# A minibinder against a bacterial protein-tyrosine-phosphatase

The target, a protein-tyrosine-phosphatase from Gammaproteobacteria: MAEQLTVVFICMGNICRSPLAHAVFSQLVQQQGLQERITVDSAGTHANHTGKKPDIRAIKVARVNGYEVNKLRSKKITQKLMRQADYVLAMDQQNISDLQLAFGEPETNKIDLLLNYHSLLSGENVPDPYYRDYAAFENVLAMVENAALGLLQHIRHSHQV

The starting design, a 77-residue minibinder: MGEREWEILLEKLKAYAEKGFSKQAVIFTLELLKKRIGKEEVAELAKRLLKEISDNSERNRELKKRIREFLEKLEKE

Predicted structure:
């Protein structure tokens, strides 16, 4: 009876950007009492970090700001998860290209750029912080917080939740 | 920028400030806005935000300090 929605965040390795987006959006969903209606997941376009914890800098920036990512484990996106998803949010244009190469319609019709839900950065990428300093992780968190709020507002409007 | 857009933006910044989003989310947004609406308008927005953020927690006091630092940086430009 109640509509169940699945939202999946994607980056390359699923250790830096998508774990932060995952945790931020999950907390917003819970704060709005929507955890029974919205399932949140994340995955990577590549398998090279499968099974690993998030990057220690992602864990730190999350924890300092009231989020937890340390129980998340990297996994590669699958056909099953693509089919289950109602929203597939990629961090950058390369993620989108990789998903389009790996999957066909109708699953690729669900893919959108996360920052299209950001109030000021529509069309922009969330930069990969892996080879950068801790400030890059702080900026990623700031970007995903704004975009996650916009995404939740869009979902609530579109699905009357 | 129209008055309605100003109020929507201020409400979003206030939500960041008071709902537990990172302090960097507020500062990063102000930096983006400087590029889009200019130094004078973003300074006024930041001053208004300072008035609306309570002093009821250490987090809020630290955030207000960062916003004041942002304003001081603008004056040196």
């Amino acid at each position: 009876m109640a509509e169940q929605l699945t939202v999946v965040f994607i980056c390359m390795g699923n250790i830096c950007r998508s774990p932060l987006a995952h945790a931020v959006f999950s907390q917003l969903v819970q704060q709005q009492g929507l955890q029974e209606r919205i399932t949140v997941d994340s995955a990577g376009t590549h398998a090279n970090h499968t099974g690993k914890k998030p990057d220690i800098r992602a864990i730190k920036v999350a924890r300092v700001n009231g989020y937890e990512v340390n129980k998340l484990r990297s996994k590669k996106i699958t056909q099953k998860l693509m089919r289950q998803a109602d929203y597939v949010l990629a961090m950058d244009q390369q993620n989108i290209s990789d998903l389009q190469l790996a999957f066909g319609e109708p699953e690729t019709n669900k893919i959108d750029l996360l920052l299209n839900y950001h109030s000021l950065l529509s069309g922009e990428n969330v930069p990969d912080p892996y080879y950068r300093d801790y400030a890059a992780f702080e900026n990623v968190l700031a970007m995903v917080e704004n975009a996650a709020l916009g995404l939740l507002q869009h979902i609530r409007h579109s699905h009357q939740v | 920028m129209g008055e309605r857009e100003w109020e929507i933006l201020l409400e979003k910044l206030k939500a960041y400030a008071e709902k537990g989003f990172s302090k960097q989310a507020v500062i990063f947004t102000l930096e983006l806005l400087k590029k889009r609406i200019g130094k004078e308008e973003v300074a006024e927005l930041a001053k208004r935000l300072l008035k609306e953020i309570s002093d009821n927690s250490e987090r809020n006091r630290e955030l207000k300090k960062r916003i004041r630092e942002f304003l001081e940086k603008l004056e040196k430009e």

The target site comprised helical residues L28, Q31, Q32, N65 and a stretch from E138 to L149, together with loop residues Y67 and H118 to L121. All structures and binding outcomes described here were computed, not measured.

## Side chains along the binder's two contact helices

The first mutant changed K to E at position 12, in helix 1. Against the starting design, it won on predicted affinity by a wide margin. The start had no reliable binding arrangement, whereas the mutant docked with E12 hydrogen-bonded to target S119. A carboxylate is a good acceptor for a serine hydroxyl, which may explain the gain. This became the best design so far.

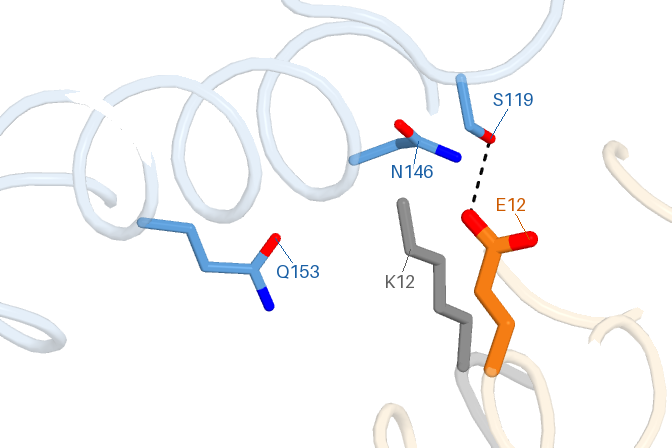
K to E at position 12 near target S119, N146 and Q153, with the old side chain gray, the new one orange and target residues blue. Throughout, dashed lines are the polar contacts of just the one model drawn; a bond that most other predictions lack is treated as absent in the text.

For the mutant with Q to D at position 24, in helix 2, predicted binding deteriorated sharply. Q24 had rested against target E138 and hydrogen-bonded to N139, but with aspartate the model could not place the binder reliably. The shorter side chain probably reached N139 poorly while bringing negative charge near E138.

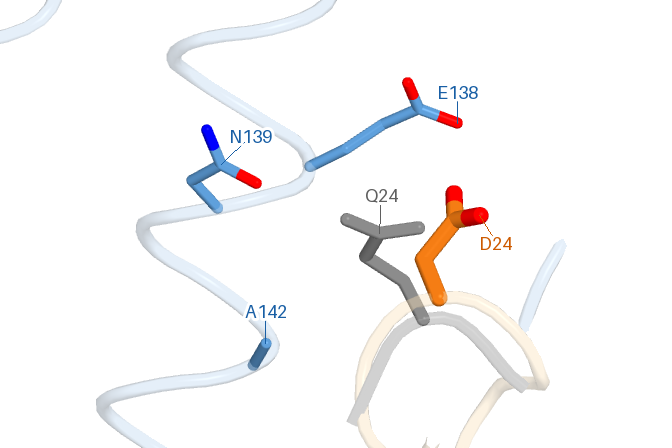
Q to D at position 24, overlaid on the earlier pose, with target E138, N139 and A142.

With T to L at position 29, also in helix 2, modelled binding weakened greatly. T29 had only grazed target L120 and N146. Leucine packed against L120 and binder Y16 gained packing with N146, but binder K19 lost its backbone hydrogen bond to target Q31. The added bulk may have shifted the binder on the site.

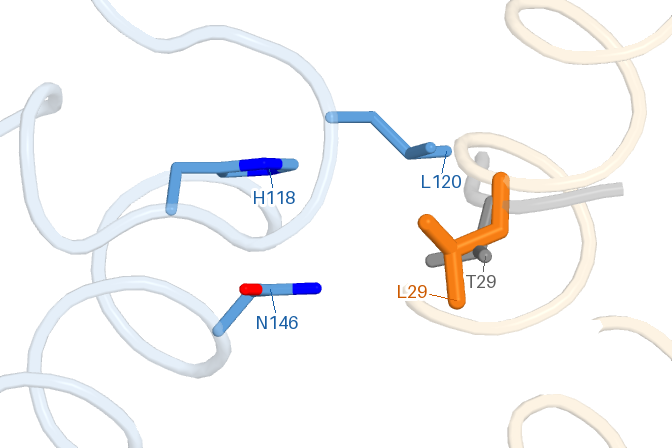
T to L at position 29, with target H118, L120 and N146.

Changing Q to I at position 24 made predicted binding much poorer than in the best design so far. Isoleucine still lay against target E138 but had no polar group for N139. Binder Y16 again gained packing with target N146, and the bond from K19 to Q31 was again lost. Packing alone seemed insufficient at position 24.

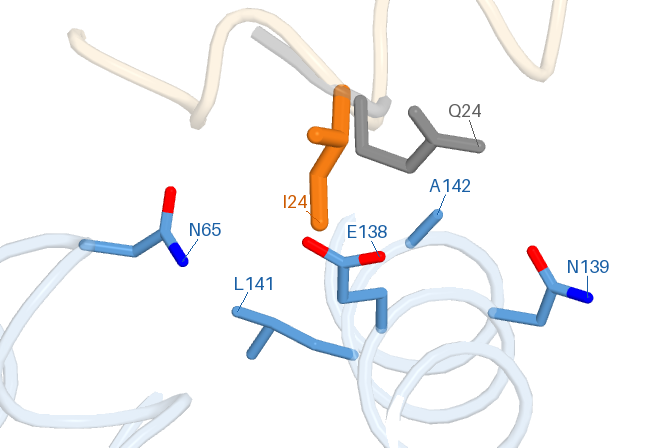
Q to I at position 24, with target N65, E138, N139, L141 and A142.

## The connecting loop and its flanking helices

A triple mutant combined K to M at position 19, G to P at position 20 and S to P at position 22. It lost heavily on predicted affinity and had no dependable docking. K19 had packed on target L28 besides bonding to Q31, and G20 had brushed N65 and Y67. S22 had leaned on target N65 and bonded to E145 through both backbone and side chain. Proline lacks both a backbone NH and a hydroxyl, making position 22 a plausible culprit, though no mutation was isolated.

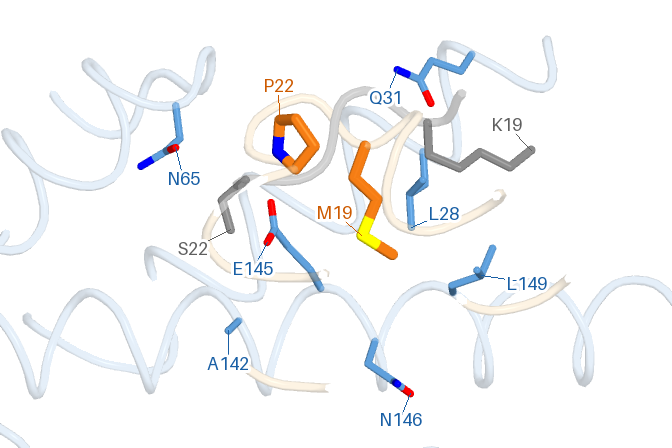
K to M at position 19 and S to P at position 22, overlaid on the earlier pose, near target L28, Q31, N65 and E145.

For the mutant with K to S at position 19, Q to R at position 24 and R to I at position 36, computed binding fell steeply. No settled complex emerged. The original residues had contacted target L28 and Q31, E138 and N139, and L120, respectively. With three separate patches disturbed, the blame could not be assigned.

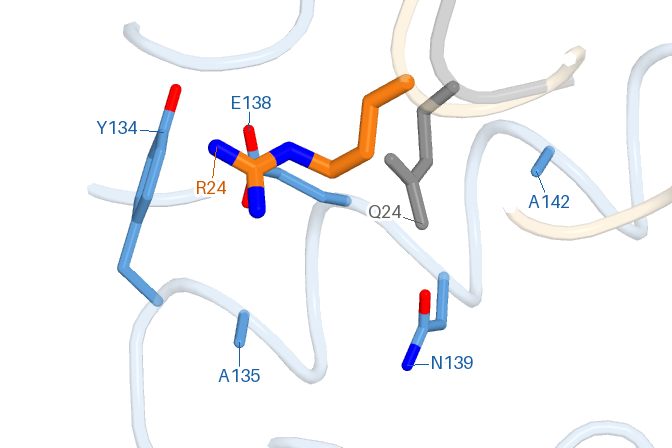
Q to R at position 24, overlaid on the earlier pose, near target E138, N139 and A142.

With Y to N at position 16, in helix 1, predicted binding weakened markedly. Y16 had hydrogen-bonded to target N146, and without it the binder's placement became uncertain. Asparagine can form hydrogen bonds too, but it lacks the ring's reach and broad surface.

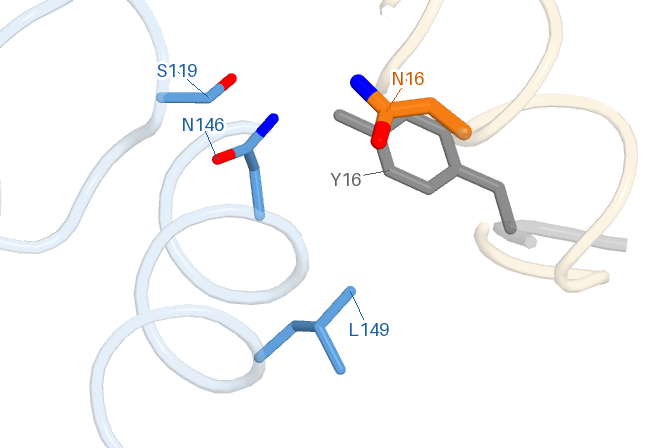
Y to N at position 16, with target S119, N146 and L149.

Changing Y to T at the same position also left modelled binding far below the best design so far. T16 made no lasting target contact. Binder E12 picked up a hydrogen bond to target N146, but K19 lost its bond to Q31. A small polar residue again appeared unable to replace the ring.

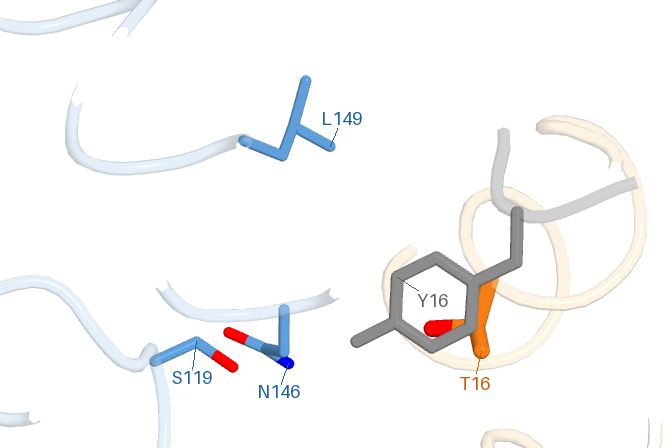
Y to T at position 16, with target S119, N146 and L149.

## The face toward target L120 and the neighboring helices

The mutant with T to I at position 29 lost badly on predicted affinity. Threonine's light touch on target L120 and N146 gave way to an unresolved binding mode. Isoleucine keeps threonine's branching but is larger and lacks its hydroxyl, so, as with leucine, size or lost polarity may have been responsible.

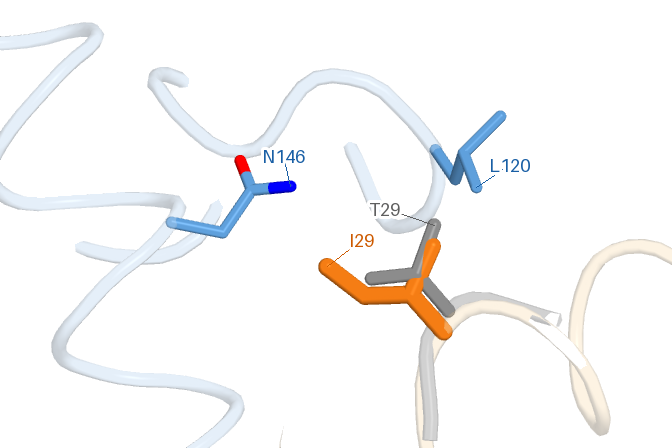
T to I at position 29, overlaid on the earlier pose, with target L120 and N146.

For L to M at position 32, in helix 2, predicted binding deteriorated severely. Binder L32 had nestled against target L120 and L121, while the mutant could not be docked with confidence. Flexible, unbranched methionine may have fitted this pair less well, although the contacts did not explain so large an effect.

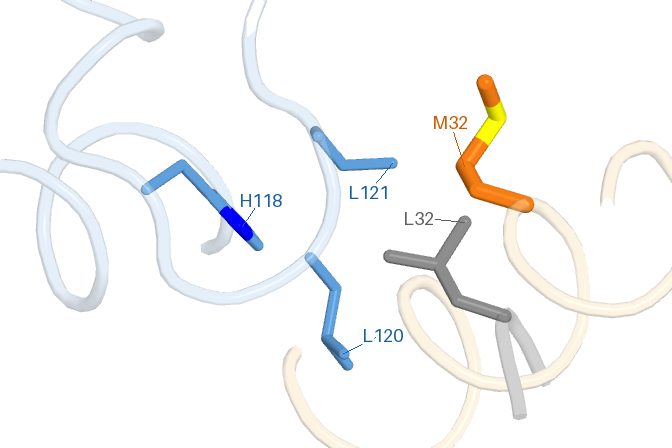
L to M at position 32, with target H118, L120 and L121.

With G to A at position 20, F to Y at position 21 and F to L at position 28, computed binding weakened greatly. The docking again became unreliable. G20 had been peripheral, but F21 had packed on target L28, E145 and L149, and F28 on L121, N139, A142 and M143. A new hydroxyl between the two leucines near F21 could have been costly, but the three effects were not separated.

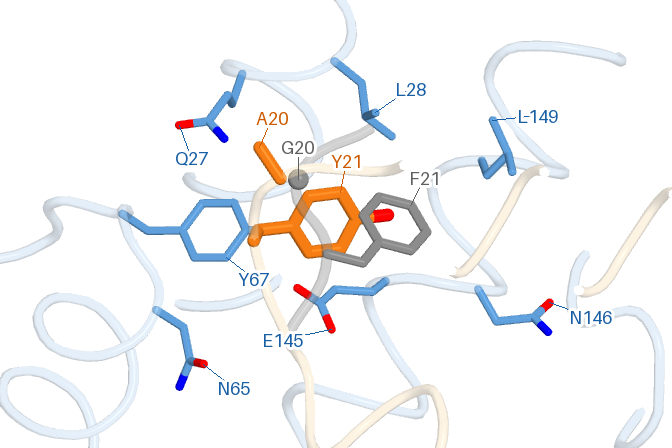
F to Y at position 21 and G to A at position 20, overlaid on the earlier pose, near target L28, N65, Y67, E145 and L149.

Changing Y to F at position 16 improved predicted binding over the best design so far. The hydrogen bond to target N146 disappeared, and the ring instead packed against N146 and L149. Binder Q24 also gained contact with target A142. Together with the asparagine and threonine mutants, this suggested that the ring mattered more than the hydroxyl. F16 was carried forward alongside E12.

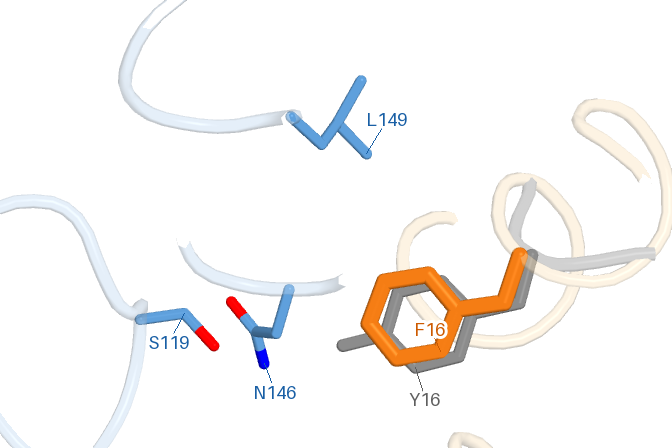
Y to F at position 16, with target S119, N146 and L149.

Against this new best design, the mutant with T to F at position 29 lost heavily on predicted affinity. Phenylalanine pressed on target L120, which threonine had only skimmed, but binder K19 lost its bond to Q31 and Q24 lost contact with A142. All three larger hydrophobic replacements had fared poorly, consistent with limited room here.

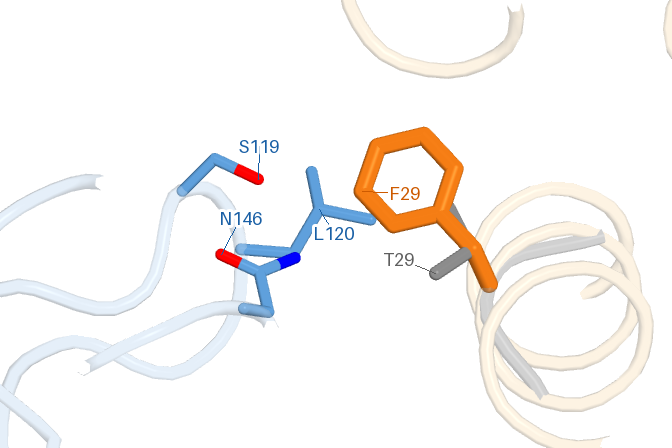
T to F at position 29, with target S119, L120 and N146.

## Contacts spanning the site

For the mutant with E to T at position 12, G to L at position 20 and Q to H at position 24, predicted binding persisted about unchanged. T12 gave up the bond to target S119, while L20 packed on target L28. H24 lost A142 but kept both the E138 packing and the N139 hydrogen bond. Binder I8 gained contact with target L120, and F21 with N146, whereas F16 lost its packing and K19 left target L28. Gains and losses may have cancelled, and the S119 bond appeared dispensable in this combination. The mutations were not retained.

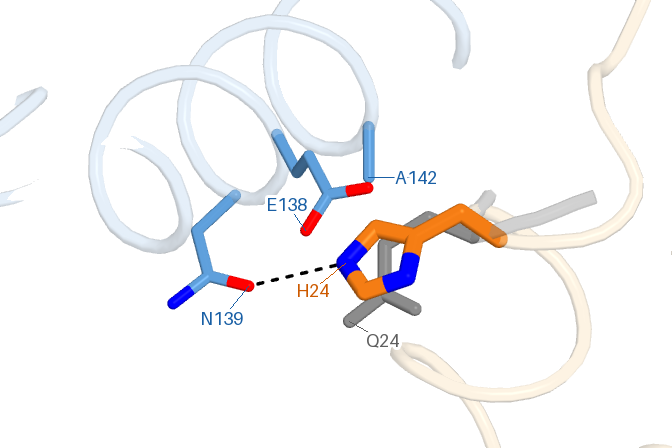
Q to H at position 24, with target E138, N139 and A142.

With K to L at position 19, F to L at position 28 and L to I at position 32, modelled binding improved. L19 kept the contact with target L28 and the backbone bond to Q31, and added packing on L149, a natural partner for leucine. Binder L28 retained target A142 and M143 but gave up L121 and N139, while I32 still packed on L120 and L121. The change at position 28 had also appeared in a much poorer mutant, and no single mutation could be credited. All three entered the best design so far.

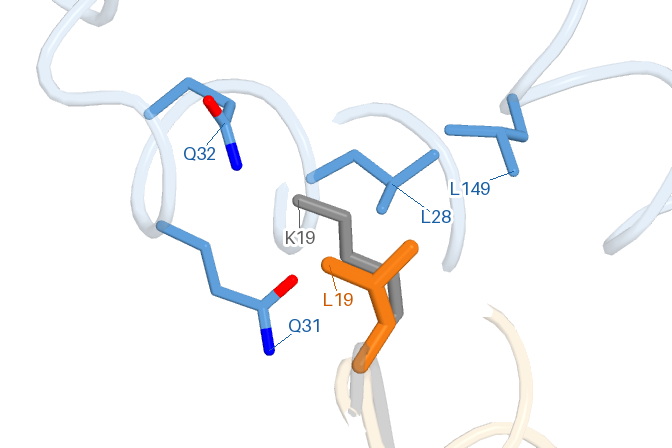
K to L at position 19, with target L28, Q31, Q32 and L149.

Changing R to K at position 36, in helix 2, left predicted binding essentially level. R36 had by now been both packing on target L120 and hydrogen-bonding to its backbone. Lysine kept only the packing, suggesting that the bond contributed little. Arginine was retained.

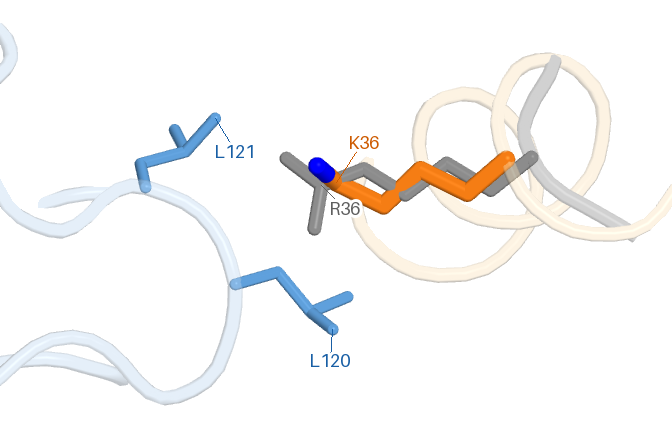
R to K at position 36, with target L120 and L121.

## The interface as a whole

The best design overall carried E12, F16, L19, L28 and I32. It had a confidently modelled interface and was predicted to bind far better than the start.

Its sequence: MGEREWEILLEELKAFAELGFSKQAVILTLEILKKRIGKEEVAELAKRLLKEISDNSERNRELKKRIREFLEKLEKE

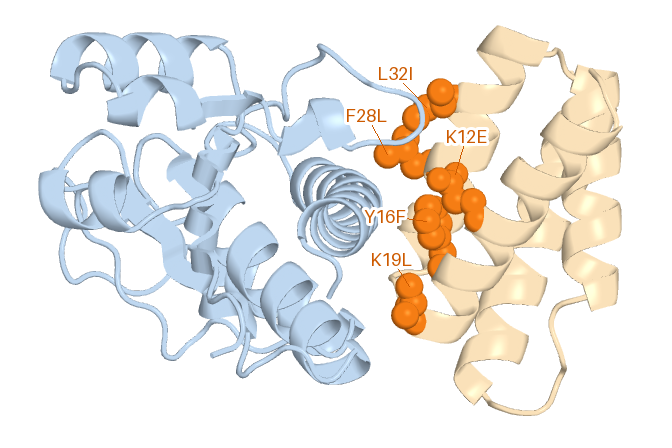
The final complex, with the target pale blue, the binder pale orange and the side chains that differ from the start shown as orange spheres.

The predictions favored hydrophobic packing in two regions. Binder F16, L19 and F21 together covered target L28, N146 and L149, with a plain aromatic ring preferred at position 16. Along helix 2, binder A25 and L28 sat against target A142, while I32, L33 and R36 gathered around L120. Position 32 did best with a branched aliphatic residue, and position 36 accepted either long basic side chain.

Polar contacts bordered these patches. The models favored glutamate over lysine at binder position 12, facing target S119, and a side chain at position 24, glutamine or possibly histidine, able to hydrogen-bond to N139. The final design also preserved the bonds from S22 to target E145 and from the backbone at position 19 to target Q31.

The predictions argued against small polar residues at position 16, aspartate or isoleucine at 24, larger hydrophobic residues at 29 and methionine at 32. Loop prolines and tyrosine at 21 also looked risky, though they were tested only in combination with other mutations.